# Minibinder design review: ectoine dioxygenase

The binder covers a patch of ectoine dioxygenase from Sphingopyxis alaskensis made up mostly of loops near the target's N terminus and an adjoining helix. The surface mixes acidic side chains and arginines with leucines, prolines, alanines and a tryptophan. All structures and binding effects described here come from computation, not measurement.

Target sequence: MQDLYPSRQRADAEMRPRLDPVVHSEWTNDAPISARQAAAFDRDGYIVLEDIFSADEVAFLQKAAGNLLADPAALDADTIVTEPQSNEIRSIFEIHAQSPVMARLAADARLADVARFLLGDEVYIHQSRLNYKPGFKGREFYWHSDFETWHVEDGMPRMRALSMSVLLAENTPHNGPLMVIPGSHRTYLTCVGETPDDHYLSSLKKQEYGVPDEESLAELAHRHGIVAPTGKPGTVILFDCNLMHGSNGNITPFPRANAFLVYNAVSNRLEKPFGVEKPRPWFLARRGEPAALRVERGPLVETVPA

Starting sequence of the 65-residue minibinder: SYRYYLRNGAPMNPQEATDAVQDLIAEWEALAPKIDNEDERARAFSEYVRDSRQLHKIFLESRKQ

Predicted starting complex, target first:
């Protein structure tokens, strides 16, 4: 496959045009989101879905997240990432494989049908995780494009993936919420320098490679602004794979928590990495022959079997 | 303009593809706020998506030569 998005191959960063559509399906009255929402996703690279889960469903999701956090010894140790100094849990990967509730969430029509529509294809889970930014101790996630990393390090060939952050605690302006540069998804910002093998071990805590340079970030931010979407638990922040995003540290007593679900088109399956010889582990980037996600309908319920 | 490529299926080099996609986006973004009727705006968006998909397809086919 030709490399349509080369990065980390030159001394200088470049801003290159996006070579893929943002919205891959023509909108019709049968679409799972409104034409206005689809147009906003195309323009801004993100949308916010409010009030799509009932209060009981939100409580059900919060309980499942709490269970994951409460017993990390029951989980695959490779999927748990802690904060560098506090040893607080920062992320738990593969939550759709380690929690029946999170599996049901990932397959829920209110999420999966939207992903199928926006990506214009059947979809599979590329990555899942519980992100937790504990009060006082949660550290920042520096600016990045997920696609740049998935392309270079994991072999994702096209910009045909998206992420859904299902809020499990309220995002406020102060508790280290997700920040995005709206419209930045249309610009492929390349990074510089070769990436060493196994660097992912350090980047799970602090990303050092595939980090955009400050001059390019300043240009994007001046052109587009920075927005930090807020919302109550159950809100879904849905964003394009190439949207520039990050978050500040949390110096408040109030945690930030979300279930993070990455959908990839089945036609966009991973190839050999485009910029490294050894791909990252499976829990960061789902490899192999993709199986289309089977969409589940109806309310989430606590009685969904473990 | 981008319409030339859509009508003719003419191959595009990377700069031509960049210009065509940027022109399509700019035209859509200028047009969308001027459409008062919601159904009309939705149809115009669908046509914009169709044109976007076709331009990208033509460009990708141009690179396979």
């Amino acid at each position: 496959m030709q490399d349509l998005y080369p990065s980390r191959q030159r001394a200088d960063a470049e801003m290159r045009p996006r070579l893929d559509p943002v919205v891959h399906s023509e909108w019709t009255n049968d679409a799972p989101i409104s034409a206005r929402q689809a147009a906003a996703f195309d323009r801004d690279g993100y949308i916010v879905l409010e009030d799509i889960f009932s209060a009981d469903e939100v409580a059900f999701l919060q309980k499942a997240a709490g269970n994951l956090l409460a017993d990390p010894a029951a989980l695959d140790a490779d999927t748990i990432v802690t904060e560098p100094q506090s040893n607080e849990i920062r992320s738990i990967f593969e939550i759709h494989a380690q929690s029946p509730v999170m599996a049901r969430l990932a397959a829920d029509a209110r999420l999966a049908d939207v992903a199928r529509f926006l990506l214009g294809d059947e979809v599979y889970i590329h990555q899942s995780r519980l992100n937790y930014k504990p009060g006082f101790k949660g550290r920042e996630f520096y600016w990045h494009s997920d696609f740049e990393t998935w392309h270079v390090e994991d072999g994702m060939p096209r910009m045909r993936a998206l992420s859904m952050s299902v809020l499990l605690a309220e995002n406020t302006p102060h508790n280290g919420p997700l920040m995005v540069i709206p419209g930045s998804h249309r610009t492929y910002l390349t990074c510089v320098g070769e990436t060493p093998d196994d660097h992912y071990l350090s980047s799970l805590k602090k990303q050092e490679y595939g980090v955009p340079d400050e001059e390019s970030l300043a240009e994007l931010a001046h052109r587009h602004g920075i927005v930090a979407p807020t919302g109550k638990p159950g809100t879904v922040i849905l964003f394009d794979c190439n949207l520039m995003h990050g978050s500040n540290g949390n110096i408040t007593p109030f945690p930030r928590a979300n279930a993070f679900l990455v959908y990839n088109a089945v036609s966009n399956r991973l190839e050999k990495p485009f910029g490294v010889e050894k791909p990252r582990p499976w829990f960061l980037a789902r490899r192999g022959e993709p199986a289309a996600l089977r969409v589940e309908r109806g309310p989430l319920v606590e009685t969904v079997p473990a | 303009s981008y319409r030339y490529y859509l009508r003719n299926g003419a191959p595009m080099n990377p700069q031509e593809a960049t210009d065509a996609v940027q022109d399509l986006i700019a035209e859509w973004e200028a047009l969308a706020p001027k459409i008062d009727n919601e159904d009309e705006r939705a149809r115009a968006f669908s046509e914009y998506v169709r044109d976007s998909r076709q331009l990208h397809k033509i460009f990708l086919e141009s690179r396979k030569q």

The binder meets the target mainly through helix 3, with some contact from helix 2. Each mutant is made from, and compared with, the working design, meaning the best design up to that point.

## Helix 3 along the target's loops and helix

Consider R53H, which is predicted to worsen binding greatly. The binder's R53 rests against target P21 and H24 and hydrogen bonds to the H24 backbone. Histidine only grazes those residues, probably because it lacks arginine's reach. A new hydrogen bond from binder H56 to the backbone of target L19 does not compensate, and R53 stays.

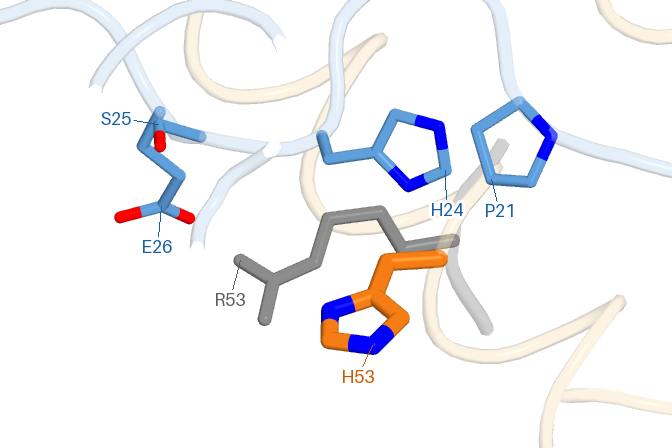
R53H beside target P21, H24, S25 and E26, with the old side chain in gray, the new one in orange and target residues in blue. Only one of the repeated predictions is pictured each time, with dashes for its possible hydrogen bonds; the text goes by what most predictions agree on, which may be fewer bonds.

For the F59K mutant, predicted binding deteriorates sharply. The binder's F59 makes a hydrophobic contact with target L19, whereas the lysine mutant cannot be placed reliably on the target. A flexible, charged side chain is presumably a poor partner for leucine, and F59 is retained.

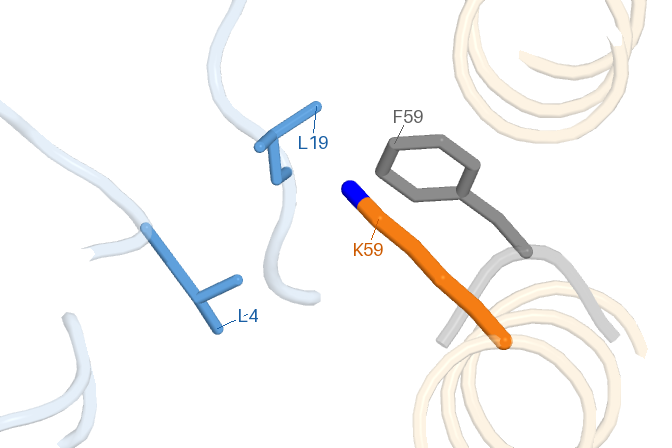
F59K with target L4 and L19.

The V49M mutant is expected to bind the target far worse. The binder's V49 sits against target V23 and E26, and with methionine no dependable bound structure emerges. The site may suit compact valine and lack room for a longer chain. The mutation is dropped.

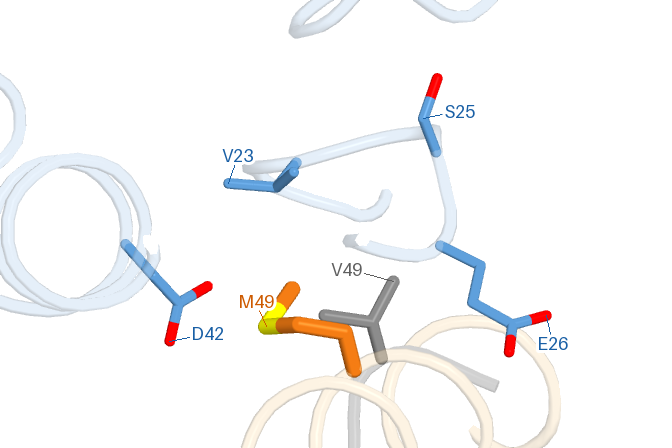
V49M among target V23, S25, E26 and D42.

On this prediction, S46D would make binding much weaker. The binder's S46 hydrogen bonds to the backbone of target W27. Aspartate could be repelled by nearby target E26, but the mutant's placement is too uncertain to confirm this. Serine remains.

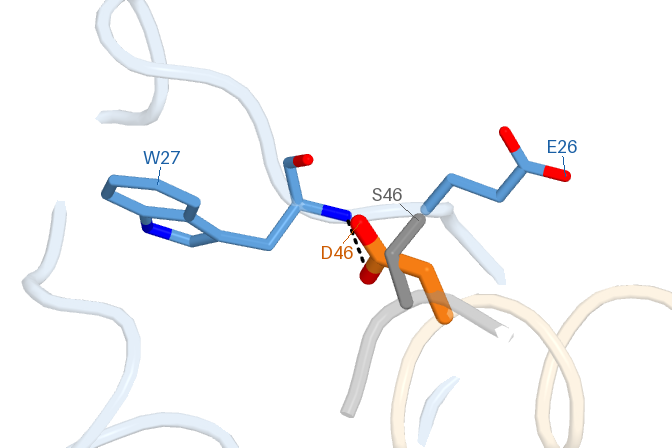
S46D next to target E26 and W27.

The computed effect of Y48N is strongly unfavorable. The binder's Y48 lies against target D42 and hydrogen bonds to it, while the mutant has no trustworthy binding geometry. Asparagine can also donate hydrogen bonds, but probably replaces neither the reach nor the ring surface of tyrosine, so Y48 is kept.

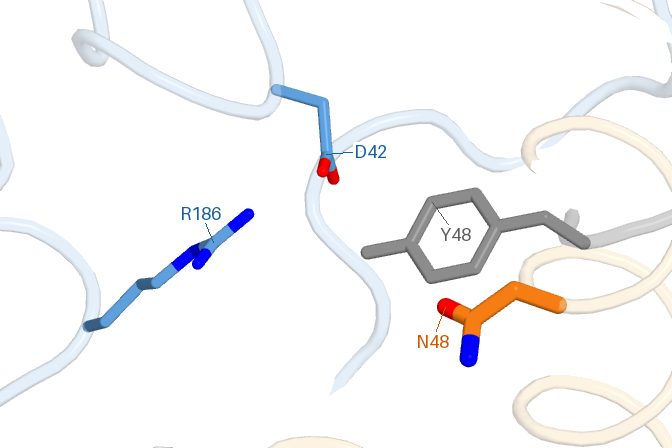
Y48N with target D42 and R186.

Relative to the working design, S46R greatly weakens the modelled association. Arginine leans on target W27 but gives up serine's hydrogen bond to that residue's backbone. Its bulky guanidinium group may be awkward in this design, although the contacts alone do not explain so large a loss. It is not carried forward.

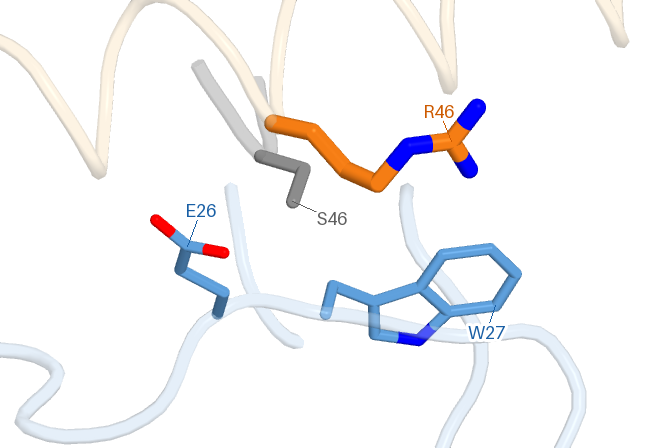
S46R beside target E26 and W27.

Consider H56R, which is expected to worsen binding. The binder's H56 lies across target L19, D20 and P21. Arginine keeps only the P21 contact and comes close to target R158, suggesting both poorer fit and charge repulsion. Elsewhere, binder Q22 gains contact with target P17, binder R63 gains a hydrogen bond to target Q2, binder F45 trades target W27 for V23, and binder I25 leaves target R186. H56 stays.

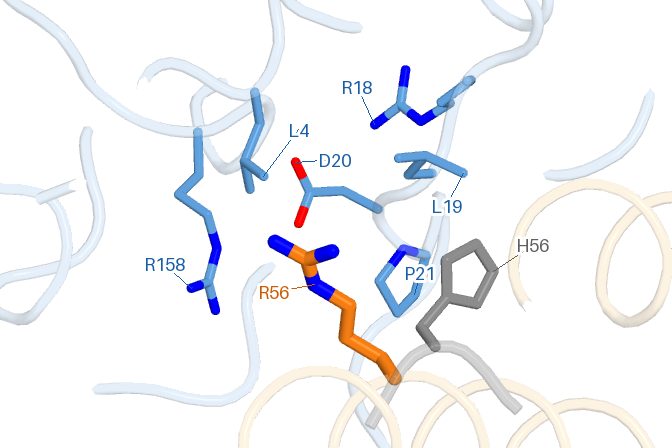
H56R with target L4, R18, L19, D20, P21 and R158.

## The N-terminal end of helix 3

For the A42K mutant, binding is predicted to fall steeply. The methyl group of binder A42 sits against target W27, and lysine may simply be too large for the space. That is conjecture, since the mutant settles into no reliable arrangement. Alanine is retained.

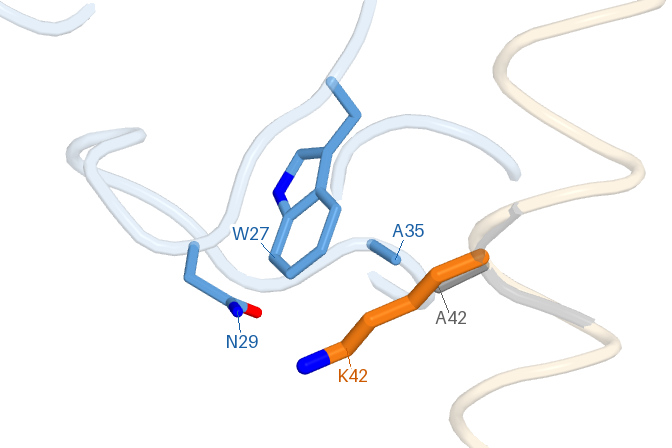
A42K laid onto the working design's pose, with target W27, N29 and A35.

The E38Y mutant is computed to bind far worse. The binder's E38 forms a salt bridge with target R36, which tyrosine exchanges for a hydrogen bond to the backbone of target A35. The charge pair appears to be worth more, and the working design is still the starting sequence.

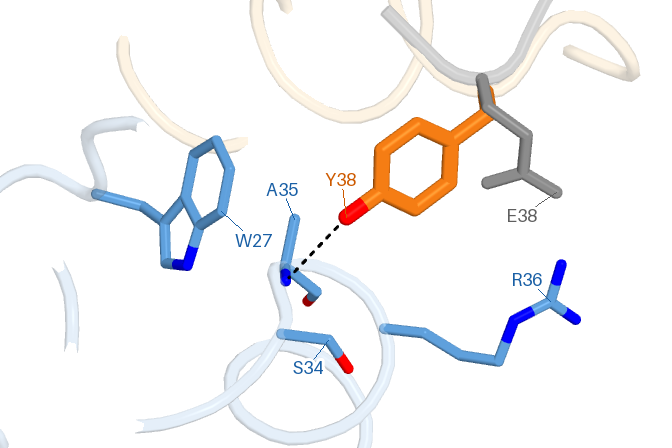
E38Y near target W27, S34, A35 and R36.

## The target loop around P21

On this prediction, S52Y would make binding much stronger. The binder's S52 hardly reaches target P21, whereas tyrosine spreads over L19, D20 and P21 and hydrogen bonds to the D20 backbone. The ring probably fills space that serine leaves empty. Neighboring contacts also shift: binder H56 gains a hydrogen bond to target D20, binder V49 meets target S25, and binder F45 moves from target W27 to V23. S52Y enters the working design.

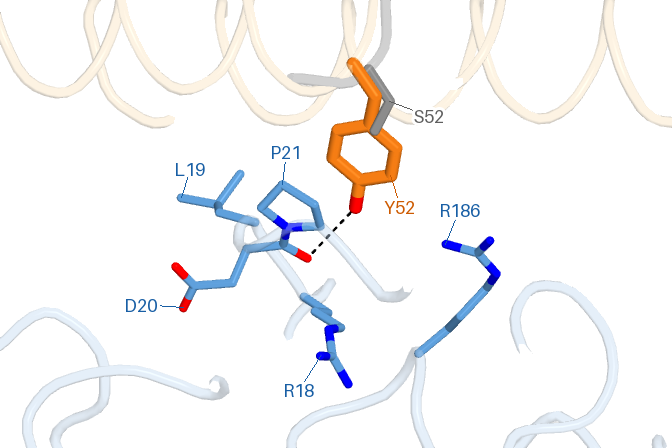
S52Y with target R18, L19, D20, P21 and R186.

## Target R36 and the loop at W27

The predicted effect of R41F is favorable. The binder's R41 holds a positive charge close to target R36, while phenylalanine nestles against A35, R36 and A39 on the target helix. Relief of repulsion and added nonpolar contact may both contribute. The binder also gains a backbone hydrogen bond from I35 to target R36, and its E38 fits more closely against that arginine. The working design becomes R41F/S52Y.

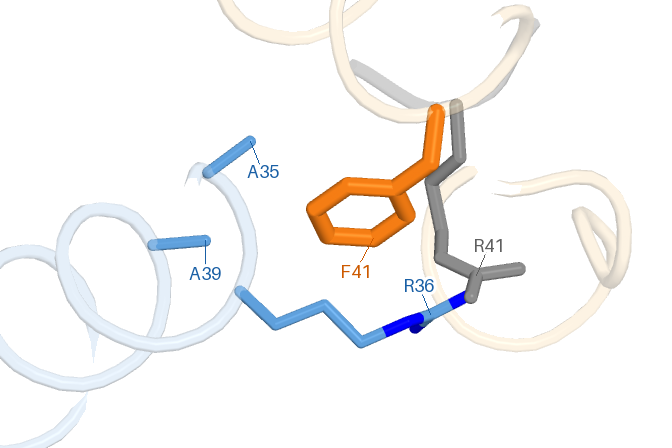
R41F beside target A35, R36 and A39.

Relative to this working design, S46A leaves the modelled association about the same. Here binder S46 hydrogen bonds to target E26 and the W27 backbone, and alanine merely brushes those residues. The bonds therefore seem dispensable in this background, but with no gain, serine stays.

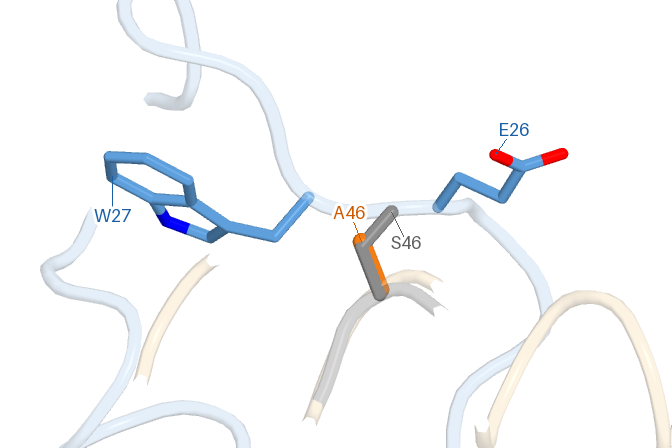
S46A with target E26 and W27.

Consider S46K, which is predicted to leave binding essentially alone. Lysine loses serine's hydrogen bonds and lies along target E26, whose opposite charge may help accommodate it. It is not adopted. Because S46D and S46R are made in the starting design, their contrast with lysine could reflect the background as well as the side chain.

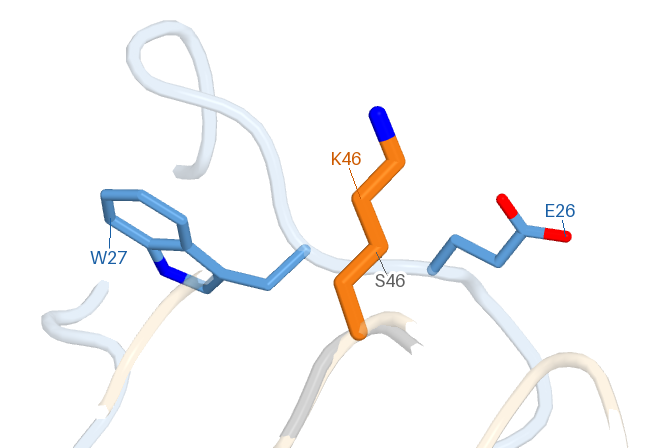
S46K alongside target E26 and W27.

## The edges of the interface

For the T18I mutant, predicted binding is roughly unchanged. The binder's T18, on helix 2, contacts target P17, and isoleucine extends that contact to L19. The extra hydrophobic surface brings no evident benefit, so threonine remains.

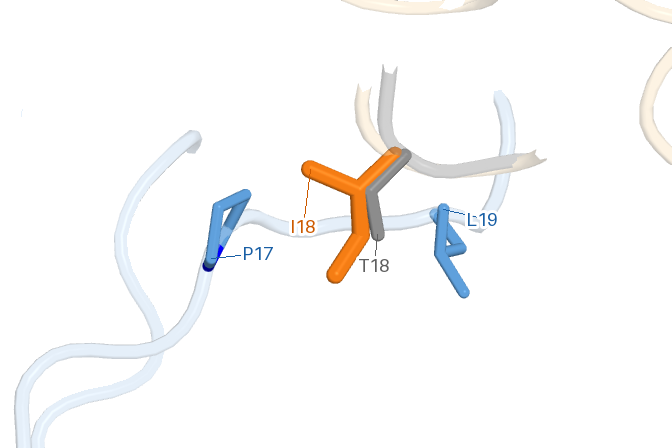
T18I with target P17 and L19.

The R63Q mutant is expected to bind about as well as the working design. Near the binder's C terminus, R63 hydrogen bonds to target Q2 and rests on Q2 and L4. Glutamine keeps only the hydrogen bonding, suggesting that arginine's charge and extra contact matter little. R63 is left in place.

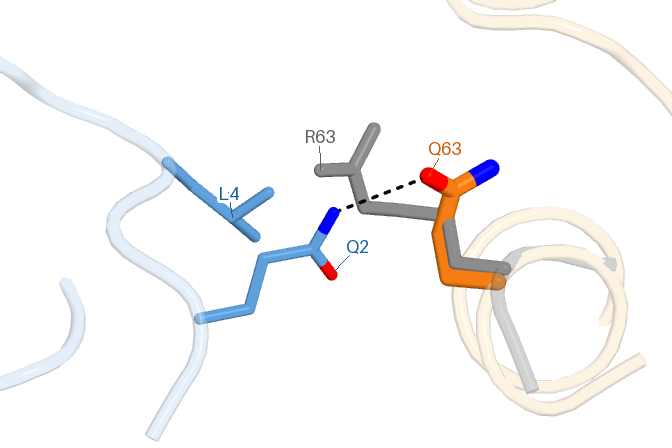
R63Q next to target Q2 and L4.

On this prediction, F41Y would make little difference to binding. At binder position 41, tyrosine covers target A35, R36 and A39 just as phenylalanine does. The shared ring seems to be what counts, and phenylalanine is kept.

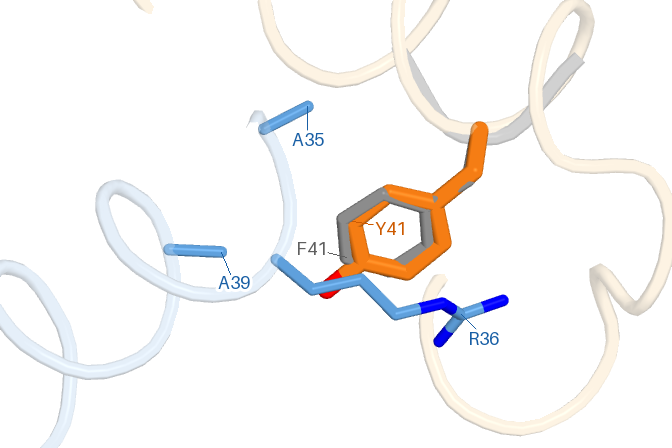
F41Y with target A35, R36 and A39.

## The interface as a whole

The best design of the series is R41F/S52Y, which has a confidently modelled interface and is predicted to bind far better than the starting design.

Its sequence: SYRYYLRNGAPMNPQEATDAVQDLIAEWEALAPKIDNEDEFARAFSEYVRDYRQLHKIFLESRKQ

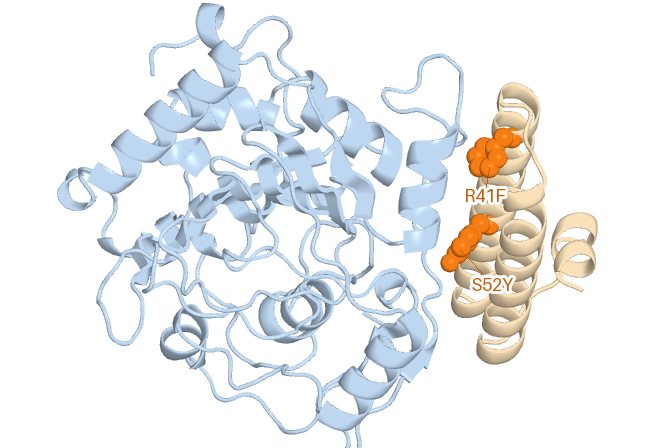
The whole R41F/S52Y complex, with the target in pale blue, the binder in pale orange and the side chains that differ from the start as orange spheres.

The predictions favor a binder helix that presents aromatic rings to both the target's loop and its helix: tyrosine at 52 over target L19 to P21, and phenylalanine or tyrosine at 41 over target A35, R36 and A39. They also favor keeping binder Y48 on target D42, binder F59 on target L19 and binder H56 on target D20 and P21. Compact side chains suit binder positions 42 and 49, facing target W27 and V23 respectively. Among charged residues, binder E38 pairs with target R36, and binder R53 reaches the backbone of target H24. Most of these preferences rest on a single substitution. Other contacts, including binder F45 on the target helix and the salt bridge from binder E29 to target R186, are untested.

The predictions argue against arginine at binder positions 41 and 56, where it approaches target arginines, against lysine at 42 or 59, and against methionine at 49. They likewise disfavor shortening 48 or 53 and removing the acid at 38. Position 46 accepts alanine or lysine in R41F/S52Y, while aspartate and arginine fare badly in the starting design, making serine the cautious choice. Binder positions 18 and 63 appear to allow some latitude.